Designing a minibinder for branched-chain-amino-acid aminotransferase

The target is a branched-chain-amino-acid aminotransferase from Pancrustacea, possibly just one domain of it. The site comprises strands around Q11–Y16, E21–V25 and R109–Y112, with nearby loops including D49–L53.

Target sequence: MKVAEKQDLQQVMWLYGEDHEITEVGTMNIFCFLTNEQGDRELVTPPLDGVILPGVTRRSILDLARQWGEFTVSERRLTMGEFVRASEQGRVIEMFGAGTACVVCPVERVRYMDRDIVIPTPDGDASLAHRILSTLSDIQYGRVEHPWSEPID

The starting binder has 71 residues, with a short strand and loops between two helices.

Starting sequence: MEELRRELEALLQRLAELTGAPPEPIEISGGNFIAGPPFAPPKDDPEQLERYRALKAEINATFERMARAAQ

Predicted starting complex, target first:
């Protein structure tokens, strides 16, 4: 079997069991932002069930998104079947990994069997991934910019 | 690069043996992600789960080294 000359591929998306459950990307926890079948925006990350390593960034993202309260936040299974169907229906908005070295790392394309699944991540500031990264960074340094730390104005 | 490819191939063979999946090459190119072989280690078998985690970690690390070397 010869090496394919196709796409630039960097890391593995790890699958669990006969339902091809999405678990992690490389060493990172994974998040998928999609429009669910009820028409609601939903941020999905697989639950901690002993196969997925718990990440500090994963927990921070969950806490932040729940504080925002702007969309559904679910710690639930996401199978490749659901992901593929959502992608084909134009319902996948973003997918990103969360880890320590790359705090939030967008997933732009997934090779699965003979399919290339392209994720239409919005450019820059329009993306949820960028908003999360910016907000986490602001919280880390926000004590300097907090009103009580900069009440001078 | 040739040594890292041999190392990755050996790790993928061990993954095939652990998962029971046929040994299929994971295509090695930079840029994005490839779905790996599915596997269901028993959640209440800590030895098998640790073997799987350790092998995953080695594969992830080897991919990162190969991607960096290809730049």
């Amino acid at each position: 079997m010869k090496v394919a000359e196709k796409q630039d591929l960097q890391q593995v998306m790890w699958l669990y069991g006969e339902d091809h459950e999405i678990t992690e990307v490389g060493t990172m926890n994974i998040f998928c932002f999609l429009t669910n079948e009820q028409g609601d925006r939903e941020l999905v990350t697989p639950p901690l069930d002993g196969v997925i390593l718990p990440g500090v960034t994963r927990r921070s993202i969950l806490d932040l998104a729940r504080q925002w309260g702007e969309f559904t936040v679910s710690e639930r299974r996401l199978t490749m079947g659901e992901f593929v169907r959502a992608s084909e229906q134009g319902r996948v908005i973003e997918m990103f990994g969360a880890g320590t070295a790359c705090v939030v790392c967008p997933v732009e394309r997934v090779r699965y069997m003979d399919r290339d699944i392209v994720i239409p991540t919005p450019d820059g500031d329009a993306s949820l991934a960028h908003r999360i990264l910016s907000t986490l960074s602001d919280i880390q340094y926000g004590r300097v910019e907090h009103p009580w730390s900069e009440p001078i104005d | 690069m040739e040594e890292l490819r041999r190392e990755l191939e050996a790790l993928l063979q061990r993954l095939a043996e652990l998962t029971g999946a046929p040994p299929e090459p994971i295509e090695i190119s930079g840029g994005n992600f490839i779905a790996g072989p599915p596997f269901a280690p028993p959640k209440d078998d800590p030895e098998q789960l640790e073997r799987y985690r350790a092998l995953k970690a080695e594969i992830n690390a080897t991919f990162e080294r190969m991607a960096r070397a290809a730049q």

All structures and binding outcomes here come from computation, not experiment. Each trial modifies the reference, meaning the best design so far, and is compared with it. Below, residues belong to the binder unless marked as the target's.

1. Problem: What do the loop substitutions E24Q, I26L, N32I and K43L do? Solution: Predicted affinity is about unchanged, so the reference stays. The pose shifts, and I32 trades a backbone hydrogen bond with target Q11 for one with target R111. L43 gives up a salt bridge to target D49 but rests against target Y16 and V51, while F33 loses its packing. Gains and losses may cancel. Positions 24 and 26 make no steady contact.

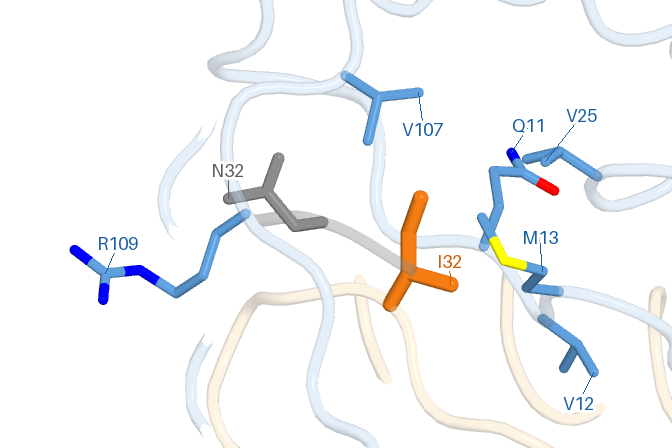
N32I near target Q11 and V107, with the old binder overlaid on the new pose (old side chain gray, new orange, target residues blue). Here and below, any dashes link polar atoms that lie close in one sampled model; some don't hold up in repeat predictions, and the text doesn't count them.

2. Problem: How does loop substitution N32Q fare with L49F in the second helix? Solution: The modelled interface holds level, and neither is kept. Q32 loses the backbone bond to target Q11 and only grazes the surface, apparently at little cost. Position 49 has no lasting contact before or after.

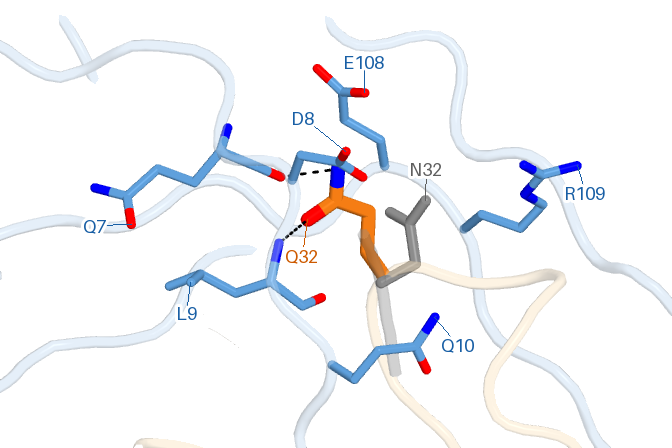
N32Q beside target Q7–Q10, E108 and R109.

3. Problem: What follows from I26L in a loop and E64L in the second helix? Solution: Predicted affinity increases, making this the reference. Position 64 exchanges a hydrogen bond to target Q11 for contact with target L9, a plausible hydrophobic match. L26 now brushes target V12, and N32 gains hydrogen bonds to the backbone of target P106 and E108. Neither substitution can be credited alone.

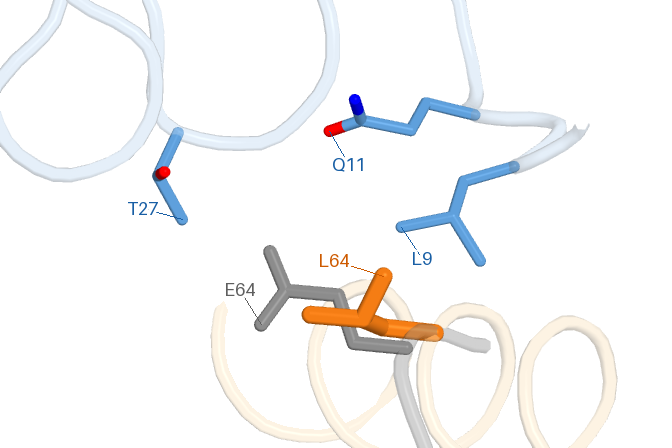
E64L with target L9, Q11 and T27.

4. Problem: What happens with K56R and F63W, both in the second helix? Solution: The predicted loss is large, and the reference stands. No reliable pose emerges. K56 had touched target W14 and paired with target E24, while F63 lay against target Q10–V12. Arginine preserves the charge, so tryptophan's bulk is the likelier problem.

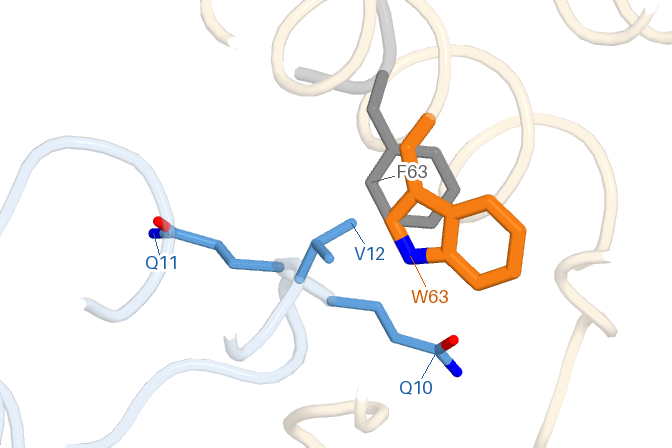
F63W beside target Q10, Q11 and V12.

5. Problem: What results from N32D and K43D in loops, F33H in the strand and L49R in the second helix? Solution: The modelled interface deteriorates, so all are dropped. D32 loses asparagine's bonds to the target backbone at P106, E108 and R109, and sits near the like charge of target E108. D43 loses contact with target Y16, D49 and V51. Both acids may be repelled. H33 retains most contacts, and R49 swaps contact with target V51 for a bond to target G50.

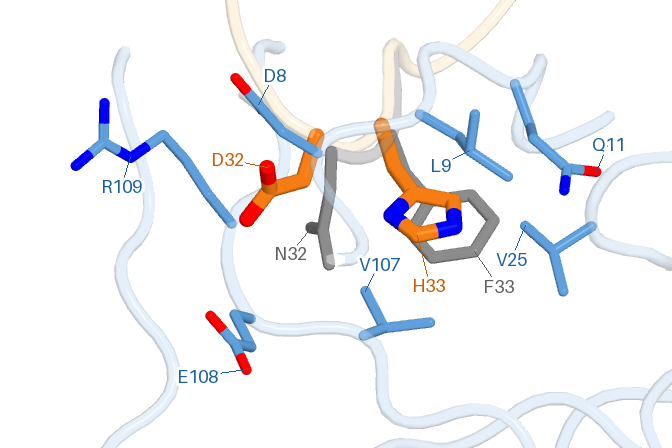
F33H and N32D near target Q11, V25, V107 and E108.

6. Problem: What do F33V in the strand, P41F in a loop, and F63Y and R68I in the second helix do? Solution: Predicted affinity decreases sharply, and none is kept. V33 preserves the strand's backbone bonds, but F41 loses one to target Y16. Y63 keeps only target V12 of its three partners, and I68 no longer reaches target L9. The cost may be spread over several positions.

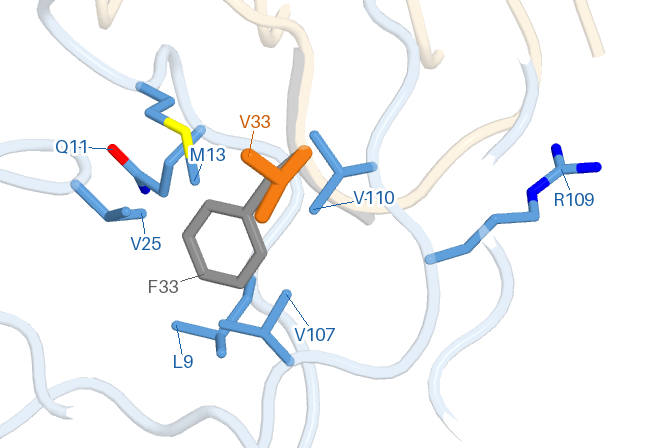
F33V among target L9, M13, V25, V107 and R109.

7. Problem: How do N32D and K43P in loops, A35E in the strand and N60E in the second helix fare? Solution: A large predicted loss rules them out. The binder cannot be placed confidently. A35 had nestled against target L15 and Y112, an unpromising place for a charge. N60 had hydrogen-bonded to target W14 and the G26 backbone, and glutamate lacks its amide donor. Any of the four could contribute.

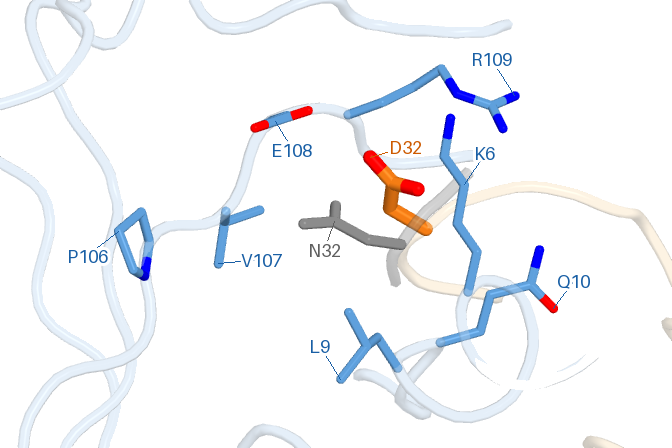
N32D near target P106–R109.

8. Problem: What comes of I34L in the strand and L64G in the second helix? Solution: Predicted affinity decreases, leaving the reference in place. L34 keeps its backbone bonds but loses contact with target Q10. G64 abandons target L9, and glycine may also loosen the helix. N32 loses three hydrogen bonds, which a new salt bridge from E27 to target R111 apparently fails to offset.

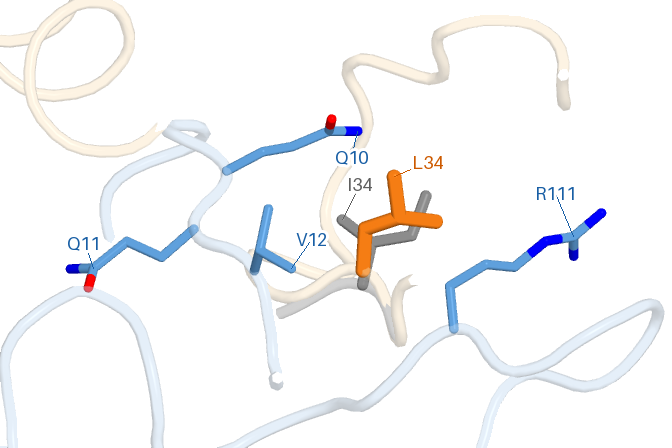
I34L with target Q10–V12 and R111.

9. Problem: What is the effect of G36R, just after the strand, with R53H in the second helix? Solution: This is a predicted loss and is discarded. R36 lacks glycine's backbone bond to target M13, perhaps because a side chain crowds the pairing. H53 touches target L53 but loses the bond to target G50. Several N32 bonds also disappear.

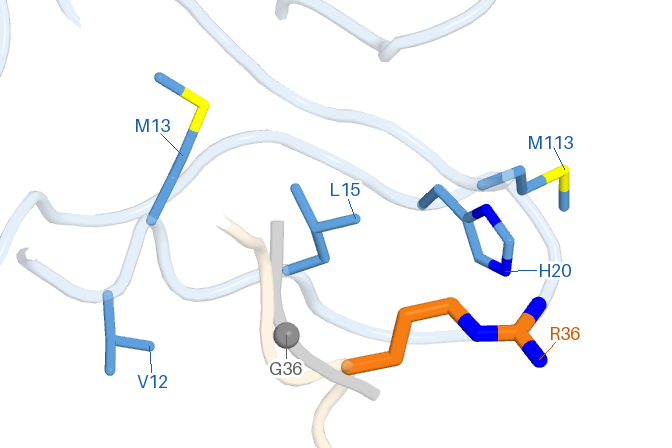
G36R near target M13, L15 and H20.

10. Problem: How do loop substitutions L26Y, P38V and A40V fare with I59M in the second helix? Solution: The modelled interface deteriorates badly, and the reference remains. With no trustworthy pose, the cause is unclear. P38 had met target L15 and H20, A40 target Y16, and I59 target W14. Two branched valines might distort the loop.

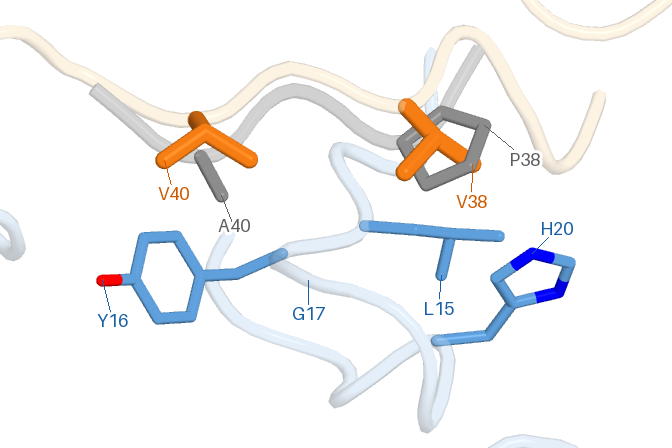
P38V and A40V beside target L15–G17 and H20.

11. Problem: What about I28V and G30L in a loop, with I59K and F63P in the second helix? Solution: Predicted affinity falls steeply, so none carries forward. The model finds no dependable placement. Lysine puts a charge where I59 met target W14, while proline removes the ring lying on target Q10–V12 and may break the helix. Either could matter, as could the loop changes.

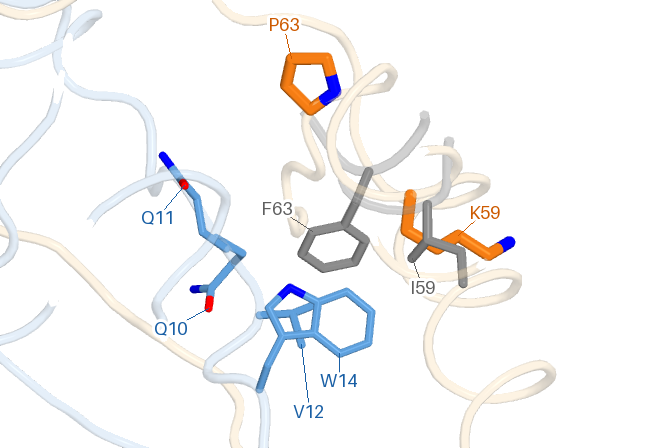
F63P and I59K near target Q10–V12 and W14.

12. Problem: What do L26F and N32F in a loop do alongside R53I and A67L in the second helix? Solution: They bring a large predicted loss and are rejected. The pose is uncertain. The side chains of F32 and I53 cannot supply hydrogen bonds like those to target P106 and G50. Positions 26 and 67, previously in light contact, may also become crowded.

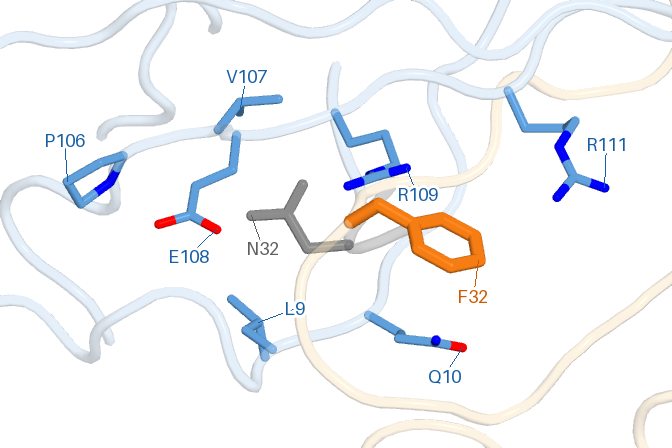
N32F near target P106–R109 and R111.

13. Problem: What follows from A35L in the strand and Y52F in the second helix? Solution: The modelled interface deteriorates, and the reference holds. L35 touches target W14 instead of target L15 and Y112, and loses its backbone bond to target R111. Leucine may be too big to preserve strand pairing. Position 52 stays peripheral.

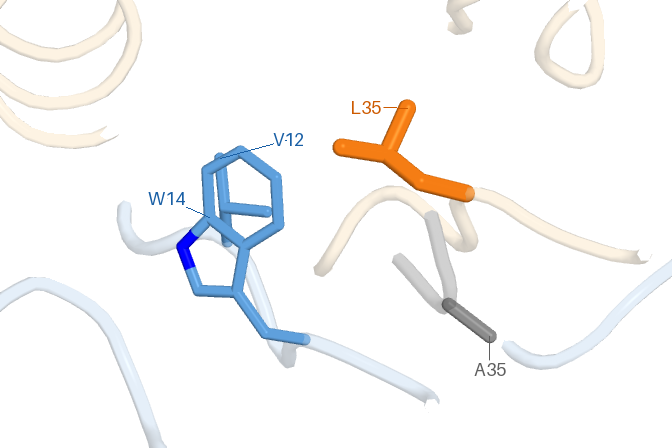
A35L near target V12 and W14, with the old binder overlaid on the new pose.

14. Problem: How do N60H and R68S in the second helix fare? Solution: Predicted affinity decreases greatly, and both are dropped. No convincing pose remains. Histidine may not reproduce asparagine's bonds to target W14 and G26, though shortening R68, which touched target L9, could also contribute.

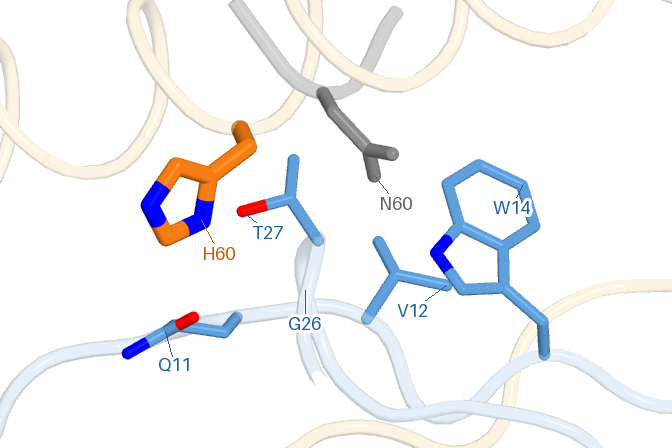
N60H near target W14, G26 and T27.

15. Problem: What happens with L15R in the first helix and P38E in a loop? Solution: The result is a predicted loss, so neither stays. The pose shifts, with R15 still touching target W14 and adding a bond to target G26. E38 leaves target L15 and H20, and S29 and N32 lose hydrogen bonds. Proline's compact ring may suit that patch better than a charge.

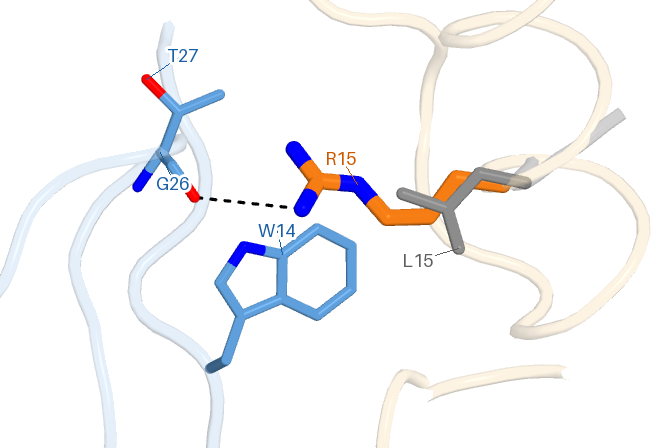
L15R near target W14, G26 and T27, with the old binder overlaid on the new pose.

16. Problem: What results from G30R in a loop, F33A and I34T in the strand, and K56R in the second helix? Solution: A large predicted gain makes this the reference. A33 sheds phenylalanine's packing but touches target V110 and keeps its backbone bonds. T34 adds a hydrogen bond to target Q10. A smaller, more polar strand may seat better, though no substitution is isolated. R30 trades a backbone bond to target R109 for contact with it, despite their like charges. R56 keeps lysine's contacts, strengthening the suspicion of F63W in trial 4.

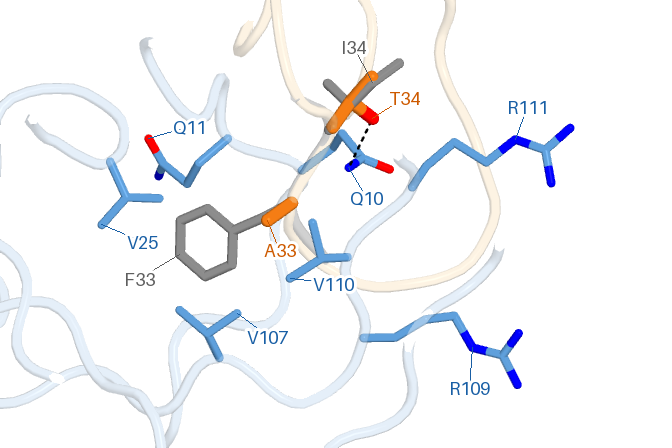
F33A and I34T with target Q10, Q11 and R109–R111.

17. Problem: What do L15Y in the first helix and K43R in a loop do? Solution: The modelled interface deteriorates severely, and neither is adopted. Y15 still meets target W14. R43 keeps the salt bridge to target D49, adds one to target E21 and hydrogen-bonds to target Y16. It loses target V51, and P38 loses target G17, but the contacts do not readily explain so large a drop.

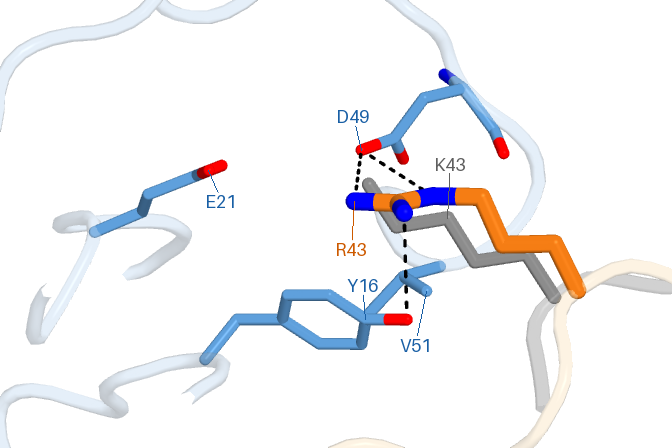
K43R with target Y16, E21, D49 and V51.

18. Problem: How do loop substitutions R30E and P41D fare? Solution: Predicted affinity decreases sharply, so the reference is retained. E30 hardly reaches target R109 despite their opposite charges. D41 loses the backbone bond to target Y16, as F41 did, and A40 also loses contact there. Proline may hold this loop in shape.

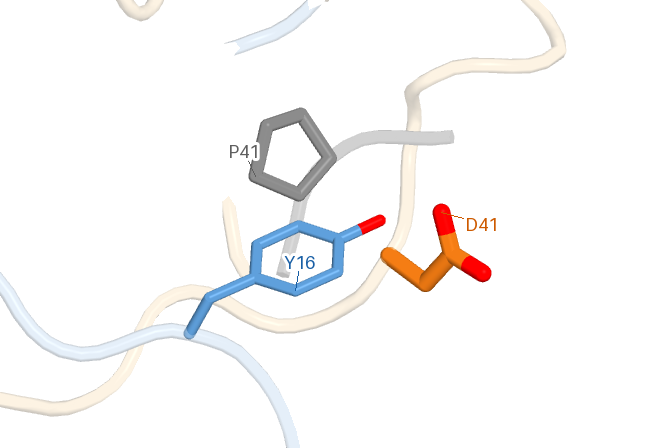
P41D beside target Y16.

The best design comes from trial 16. It carries I26L, G30R, F33A, I34T, K56R and E64L, and has a confidently modelled interface and a large predicted gain over the start.

Final sequence: MEELRRELEALLQRLAELTGAPPEPLEISRGNATAGPPFAPPKDDPEQLERYRALRAEINATFLRMARAAQ

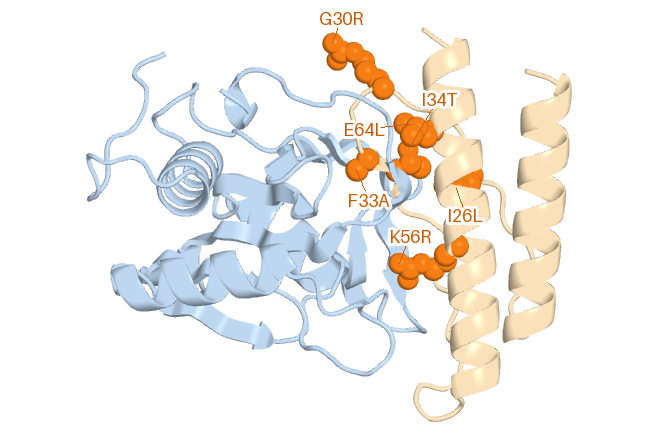
The final complex, with the target pale blue, the binder pale orange and side chains that differ from the start as orange spheres.

The predictions favor a binder whose positions 32–36 form backbone bonds with target Q11, M13, R109 and R111. The best combination has asparagine at 32, alanine at 33 and 35, threonine at 34 and glycine at 36. P38, A40 and P41 follow target L15–G17, and K43 pairs with target D49. Target W14 is met by hydrophobic L15 and I59, the amide of N60 and a positive side chain at 56 that also reaches target E24. F63 covers target Q10–V12, and L64 meets target L9.

Although substitutions were always tested in groups, the predictions argue against acids at 32 or 43, larger side chains at 35 or 36, and replacing P38, P41, N60 or F63. Extra salt bridges alone do not ensure a predicted gain.